Substitutions in a nanobody against thioredoxin

The target was thioredoxin from the Terrabacteria group: MEIKITDANFEEEVIKSGIPVLVDFYADWCGPCKMMAPLVSEMAQKYEGRCKVGKCNVDENPKTAEKFRIMSIPTFLLFKEGAAVQTAVGGMSKAELEAKIDQVLS

The starting nanobody, numbered sequentially along its chain, was: QVQLQESGGGLVQAGGSLRLSCAASGYTEGIYAMGWYRQAPGKEREFVAAIKKTPITSYADSVKGRFTISRDNAKNTVYLQMNSLKPEDTAVYYCAAEDKPGKSFKYWGQGTQVTVSS

A model of the two together, with the target as the first chain:
Amino acid sequence: MEIKITDANFEEEVIKSGIPVLVDFYADWCGPCKMMAPLVSEMAQKYEGRCKVGKCNVDENPKTAEKFRIMSIPTFLLFKEGAAVQTAVGGMSKAELEAKIDQVLS
Amino acid sequence: QVQLQESGGGLVQAGGSLRLSCAASGYTEGIYAMGWYRQAPGKEREFVAAIKKTPITSYADSVKGRFTISRDNAKNTVYLQMNSLKPEDTAVYYCAAEDKPGKSFKYWGQGTQVTVSS
Repeated sequence: MEIKITDANFEEEVIKSGIPVLVDFYADWCGPCKMMAPLVSEMAQKYEGRCKVGKCNVDENPKTAEKFRIMSIPTFLLFKEGAAVQTAVGGMSKAELEAKIDQVLS
Repeated sequence: QVQLQESGGGLVQAGGSLRLSCAASGYTEGIYAMGWYRQAPGKEREFVAAIKKTPITSYADSVKGRFTISRDNAKNTVYLQMNSLKPEDTAVYYCAAEDKPGKSFKYWGQGTQVTVSS
């Protein structure tokens, strides 16, 4: 189950998380973001309890988008212990996304 | 209330380049994002690229690395530079605009034909 990440809850849900967090930066006008949405939902189920999966709409959350200098979407940031440790820009396959999450979990 | 006019389409050989332009007129102060869709015969209209006013971009995987979207806010015009064109890029290209965050593209142009021959 994905978490809605906002400017208001980013600190609590992502920075203070006791487990790694994948954040999907997206917007409603972004075609590839829509194509990735089912895969992101699948990852939330697959990694439940081991990695939080969140979505952050860049139109609604400009402070978070600016803080991480999001210039293209979709962009996936993986956080561990309050720091962004992996970045992936653009759409990708299920295997590619799984590999990036697994890398942070190791 | 917003009118979009595409230009720059045409016939080009594979490997070639074209630059599309889309000028917005009418009530343009509220335009938040602009982009390009395309439709080949017998296929659904598909997303190509988009750019918002604070110039975050998005590209379809099929055009990433070959196409570049840019925006001139003073002219309310968006450009699509299309390089390394392939026959598969043949389509009518439509400009689209959105006037509110979190909404689907509301305004559409008439389209411009791009034909890529082998």

All structures were computed rather than measured, and every verdict on binding is a prediction drawn from a modeled interface.

1. The opening pair, P55I and E98I, was predicted to be tolerated, with no real change. In the binder's CDR2, Ile55 only brushed target Met71, as the proline had, and CDR3 position 98 made no lasting contact with either side chain. Binder Pro101 gained packing on target Asp59, but the starting design remained the template, the best design so far.

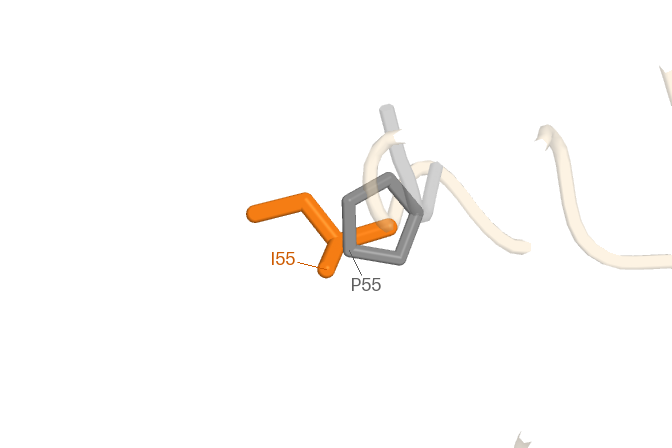
P55I, with no target residue near enough to draw; close-ups show old side chains in gray, new ones in orange and target residues in blue. The close-ups each come from a single predicted structure, whose polar contacts are dashed; the description keeps to bonds found in a majority of the models.

2. A50L with Y59G was predicted to be severely damaging. In CDR2, binder Ala50 had rested against target Trp29, while binder Tyr59 had grazed target Pro32. The variant could not be placed with confidence. Leucine may have crowded the tryptophan, or glycine may have loosened the binder's strand; the pair could not separate these ideas.

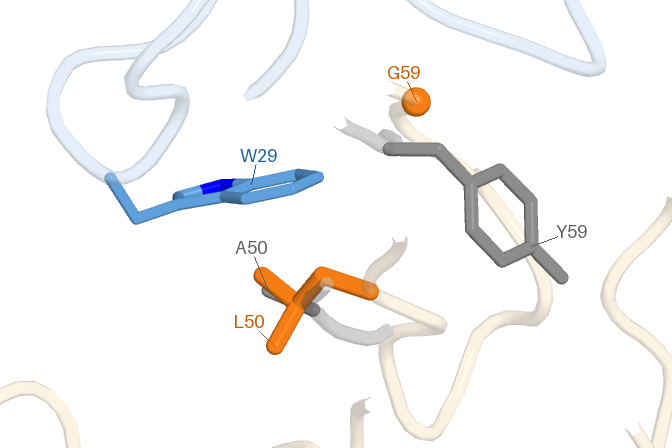
A50L and Y59G, with target Trp29.

3. I56N came next, and was predicted to be highly damaging. Ile56 in the binder's CDR2 had packed against target Val58, Met71, Ser72 and Ile73, and with asparagine no reliable binding mode emerged. That patch is largely nonpolar, so an amide would probably give up its water there with little in return.

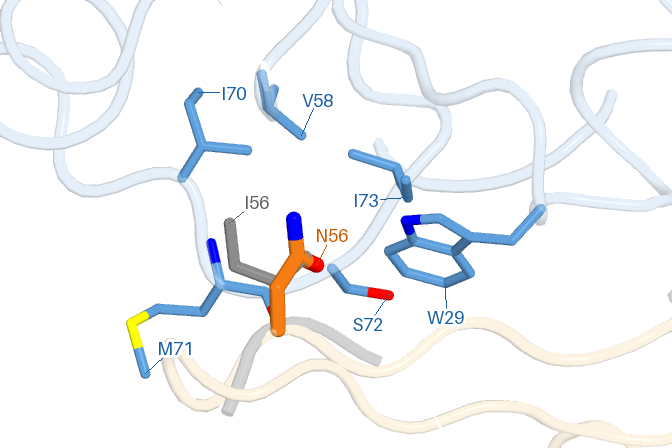
I56N laid onto the template's pose, with target Val58, Met71, Ser72 and Ile73.

4. For I56V with T57A, the predicted result was severely damaging. Valine shortened the binder side chain on that same patch. Next door, binder Thr57 had made backbone hydrogen bonds to target Met71, Ser72 and Ile73. Alanine retains those backbone atoms but favors an extended strand less, which may have contributed, though the model was too uncertain to show it.

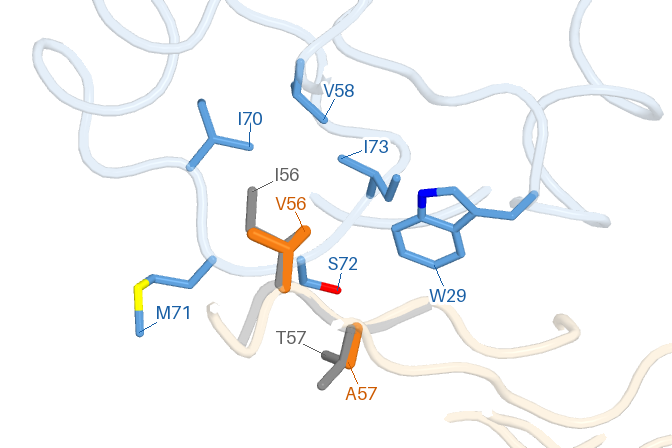
I56V and T57A, with target Val58, Met71, Ser72 and Ile73.

5. Combining I56V with S58G was also predicted to be heavily damaging. Binder Ser58 had packed on target Trp29, Cys30 and Ile73, and hydrogen-bonded to the Ile73 backbone. No dependable complex was obtained. Both substitutions removed atoms from the contact surface, plausibly leaving it underfilled.

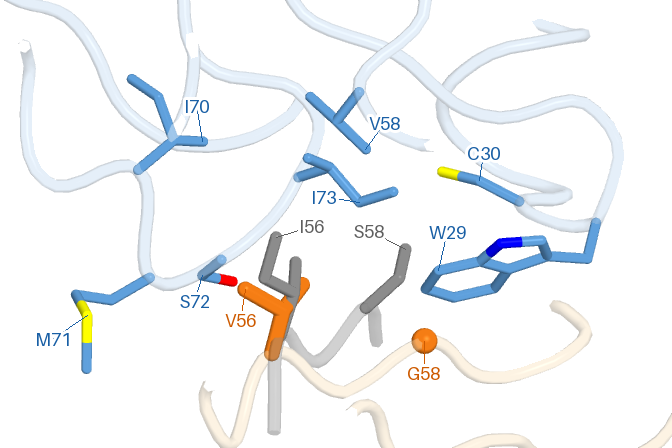
I56V and S58G, with target Trp29, Cys30, Val58 and Ile73.

6. The pair Y59S and G102N was predicted to be damaging. Binder Ser59 still grazed target Pro32. In CDR3, Gly102 had brushed target Asp28 and Asp59, whereas asparagine brushed Asp28 and Trp29. Binder Thr57 also lost its backbone hydrogen bond to target Ser72, a possible cause that could not be assigned to either substitution.

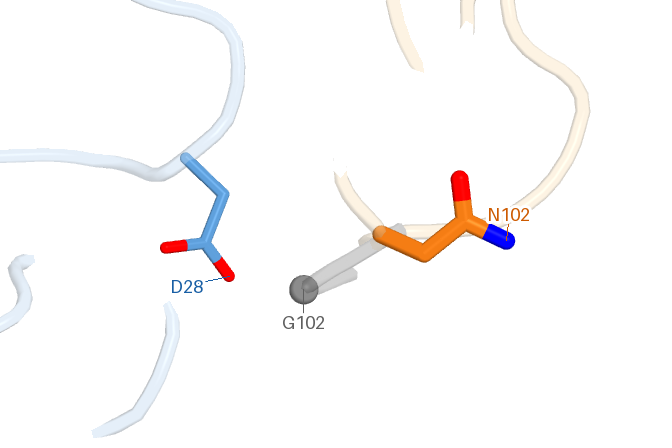
G102N, with target Asp28.

7. On its own, S58A was predicted to be advantageous. Binder Ala58 kept the packing on target Trp29, Cys30 and Ile73, while giving up the serine's hydrogen bond to the Ile73 backbone. A hydroxyl in such nonpolar surroundings may cost more to bury than one hydrogen bond repays, making a methyl group the better fit. This variant became the template.

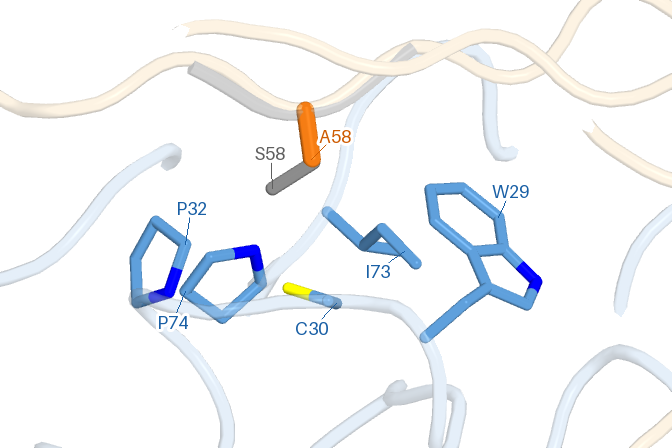
S58A, with target Trp29, Cys30, Pro32 and Ile73.

8. Together, Y32L and K52P were predicted to be severely damaging. Tyr32 in the binder's CDR1 had packed on and hydrogen-bonded to target Asp59. Lys52 in CDR2 had formed a salt bridge to that aspartate and lain against target Trp29. The variant had no trustworthy placement. Neither replacement could satisfy the carboxylate, and proline may also have distorted the loop.

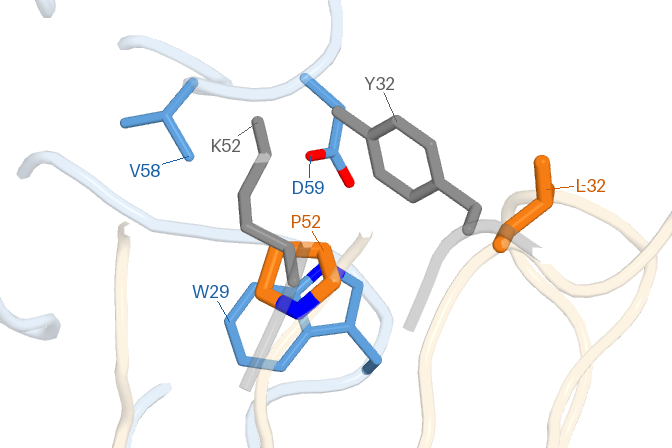
Y32L and K52P, with target Trp29, Val58 and Asp59.

9. I56T with G102S was predicted to be strongly damaging. In this template, binder Ile56 packed on target Val58, Ser72 and Ile73, while binder Gly102 only skimmed target Asp28. The resulting model was unreliable. Threonine is branched like isoleucine but smaller and polar, making it the likelier, though unproven, cause.

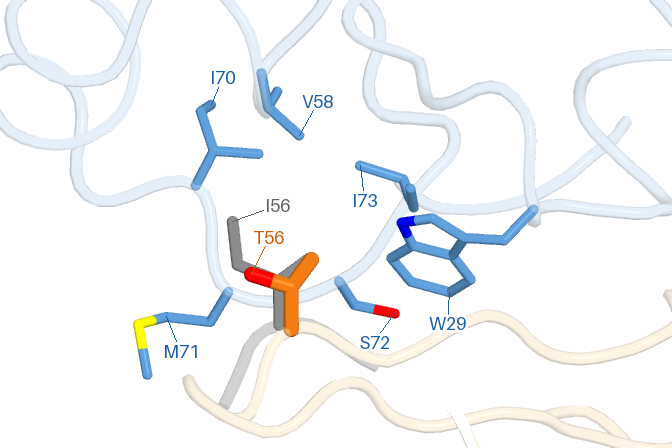
I56T, with target Val58, Ser72 and Ile73.

10. Two lysines, I56K and Y59K, were predicted to be very damaging, and no convincing complex formed. Binder position 59 had made only glancing contact with target Pro32. At binder position 56, however, a charge replaced the hydrocarbon that had covered target Val58 and Ile73, probably a poor exchange.

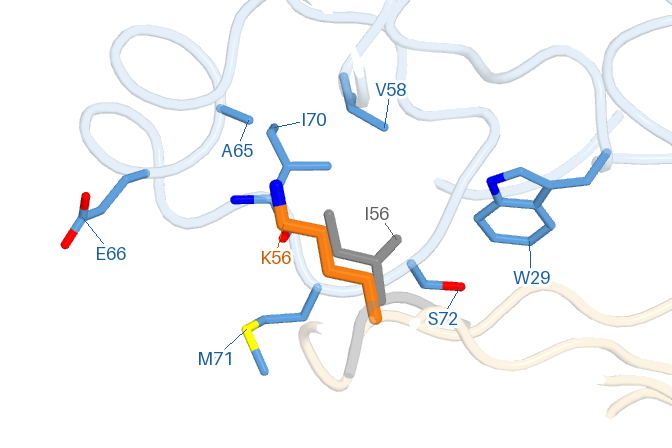
I56K laid onto the template's pose, with target Trp29, Val58, Glu66 and Met71.

11. When P55I was paired with G102H, the outcome was predicted to be damaging. Binder Ile55 now packed on target Met71, and binder His102 grazed target Asp28 and Trp29. Binder Tyr32 and Ile56 gained contact with that tryptophan, but binder Ala58 lost it, and Ile56 left target Ser72. Since P55I had been tolerated in round 1, suspicion fell on replacing the flexible glycine, although the contacts did not settle it.

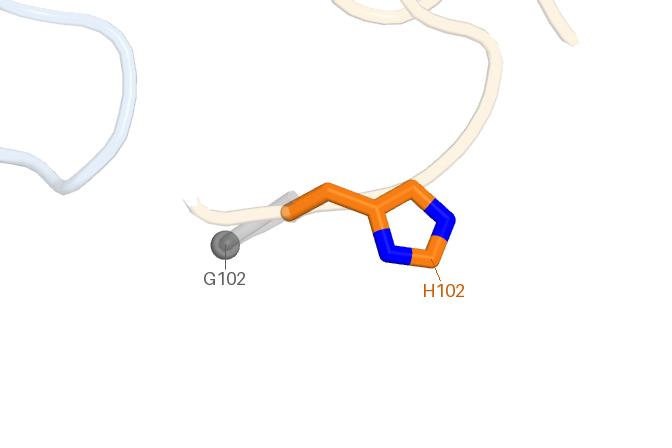
G102H, with the template laid onto the new pose and no target residue near enough to draw.

12. I56N returned alongside Y59F, and the pair was predicted to be severely damaging. Binder Tyr59, at the fringe near target Pro32, lost only its hydroxyl. Binder position 56 again offered an amide to target Val58 and Ile73, and again no credible placement followed. Round 3 suggested that the asparagine was explanation enough.

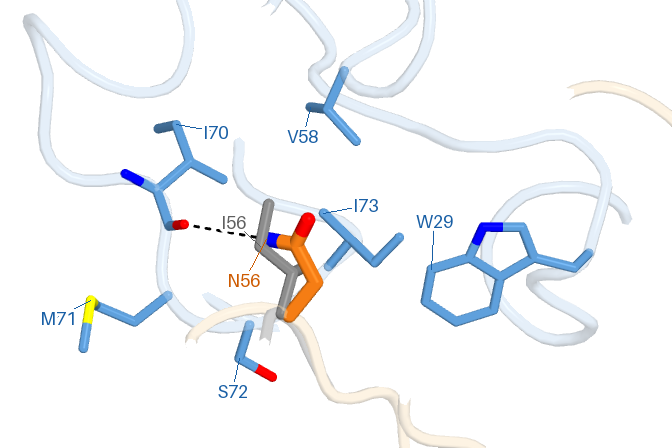
I56N, with target Val58, Ser72 and Ile73.

13. Tested alone, I56V was predicted to be damaging. Binder Val56 kept target Ile73 and picked up Trp29, but no longer packed on Val58 or Ser72. One carbon fewer apparently left it unable to span the patch. The setback was milder than in rounds 4 and 5, which had each included a second substitution and used the earlier template.

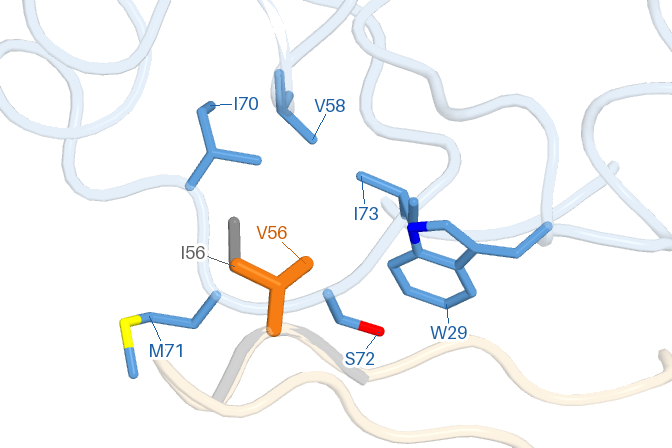
I56V, with target Trp29, Val58, Ser72 and Ile73.

14. P101L, in CDR3, was predicted to be tolerated, with essentially no effect. Binder Pro101 had packed on target Asp59, whereas leucine found no persistent partner. That contact seemed to contribute little, and the template was kept.

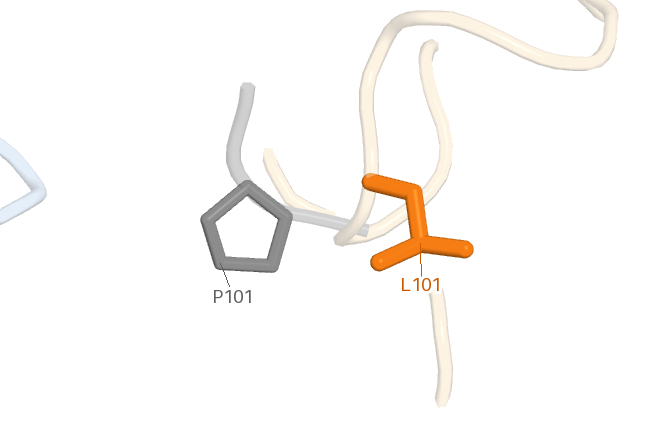
P101L, with the template laid onto the new pose and no target residue near enough to draw.

15. The combination of Y32F and T57I was predicted to be advantageous. Binder position 32 exchanged its hydrogen bond and packing with target Asp59 for packing on Trp29, which binder Ile56 now touched too. Binder Ile57 preserved the backbone hydrogen bonds to target Met71, Ser72 and Ile73. More nonpolar cover for the tryptophan may have helped, as may isoleucine's preference for strands. Neither substitution was isolated, and both entered the template.

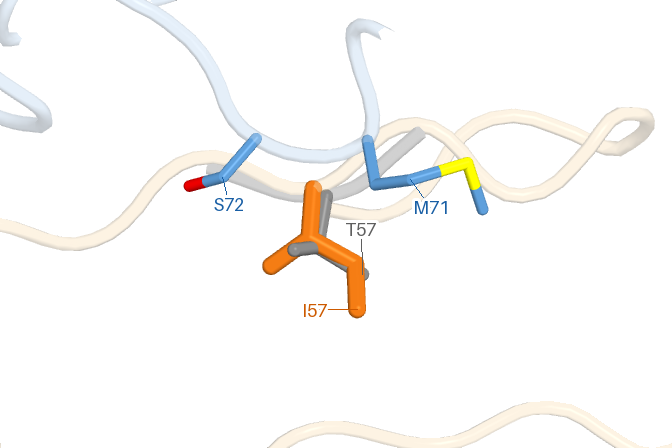
T57I, with target Met71 and Ser72.

16. A50S with I56Y was predicted to be gravely damaging. Binder Ala50 had packed on target Trp29, and binder Ile56 on target Trp29, Val58, Ser72 and Ile73. The variant's position could not be established. Serine brought a hydroxyl to the tryptophan, and tyrosine a broad ring to a space that suited isoleucine; either might have been responsible.

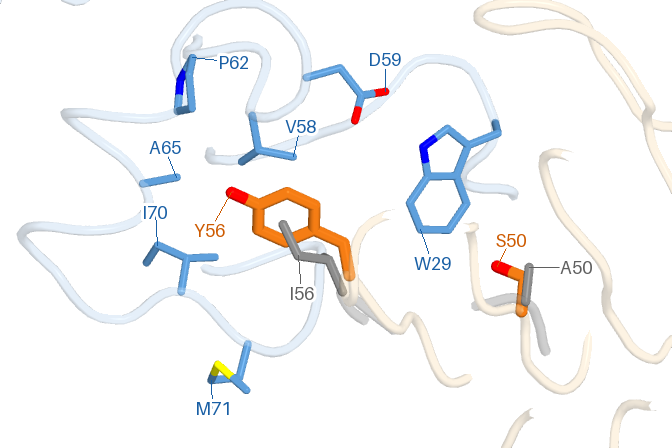
A50S and I56Y, with target Trp29, Val58, Asp59 and Met71.

17. By itself, A50L was predicted to be severely damaging. Binder Ala50 had lain directly against target Trp29, and leucine left no reliable binding mode. Both side chains are nonpolar, so size was the probable problem. This substitution could also have accounted for round 2.

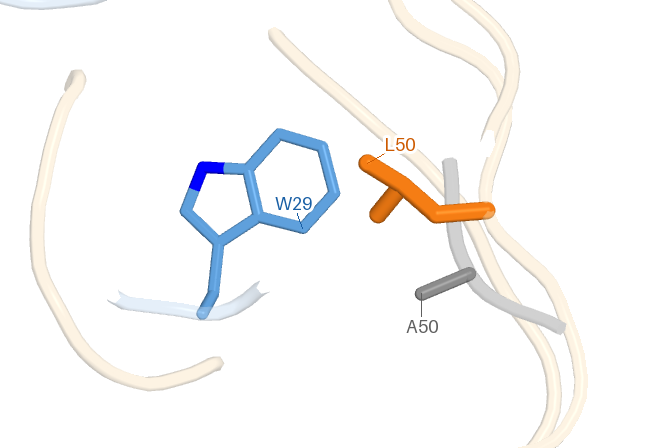
A50L, with target Trp29.

18. A33V together with S104E was predicted to be strongly advantageous. In CDR1, binder Ala33 had lacked a stable contact, but valine reached target Trp29. In CDR3, binder Ser104 had only grazed target Lys34, whereas glutamate formed a salt bridge with it and packed on target Asp28. Binder Ile56 lost its contact with target Trp29, and hydrogen bonds were lost between binder Asp61 and target Gly91, and between binder Lys103 and target Lys34. The new packing and charge pair presumably outweighed these losses, in unknown shares. Both substitutions joined the template.

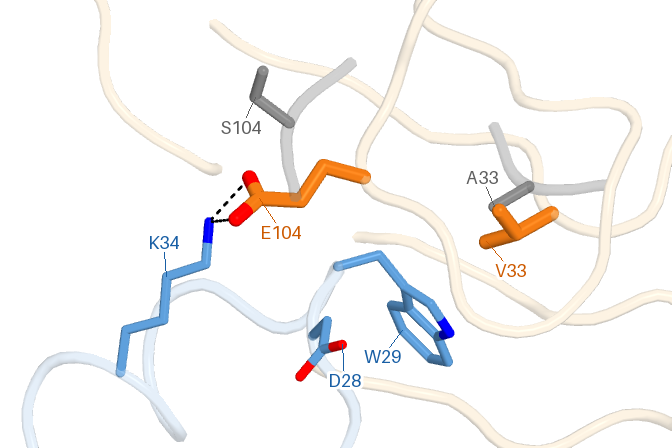
A33V and S104E, with target Asp28, Trp29 and Lys34.

19. For A50I, the prediction was severely damaging. The contact between binder Ala50 and target Trp29 gave way to a model too uncertain to interpret. Isoleucine fared as leucine had, suggesting too little room for a larger side chain, whatever its branching.

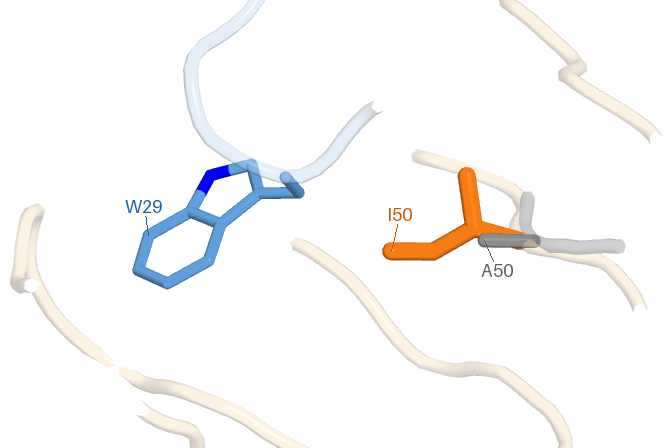
A50I, with target Trp29.

The best design came from round 18 and carried Y32F, A33V, T57I, S58A and S104E. Its interface was modeled with confidence, and it was predicted to bind far better than the starting nanobody: QVQLQESGGGLVQAGGSLRLSCAASGYTEGIFVMGWYRQAPGKEREFVAAIKKTPIIAYADSVKGRFTISRDNAKNTVYLQMNSLKPEDTAVYYCAAEDKPGKEFKYWGQGTQVTVSS

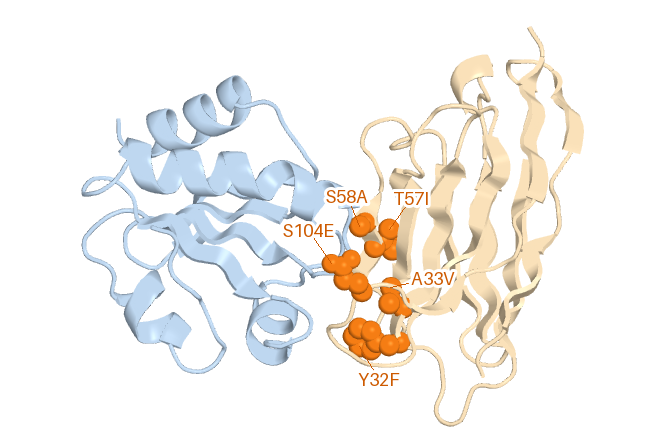
The final complex, with the target pale blue, the binder pale orange and side chains that differ from the start as orange spheres.

The predictions favored close cover of target Trp29, supplied by binder Val33, Ala50, Lys52 and Phe105. They also favored a CDR2 strand fitted along the target: Ile56 on target Val58, Ser72 and Ile73, the Ile57 backbone bonded to target residues 71 to 73, and a small, nonpolar Ala58 against target Cys30 and Ile73. Framework Phe47 covered target Cys30, Gly31 and Pro32, and framework Lys64 hydrogen-bonded to the backbone of target Val89.

Around that core, the favored design paired opposite charges, binder Lys52 with target Asp59 and binder Glu104 with target Lys34. Binder Phe32 ended up packed on target Asp59, needing no hydroxyl. The models argued against bulk at binder position 50 and against smaller or polar residues at 56, where no replacement matched isoleucine. Replacing binder Tyr59 or Gly102 was also unpromising, although neither was changed alone.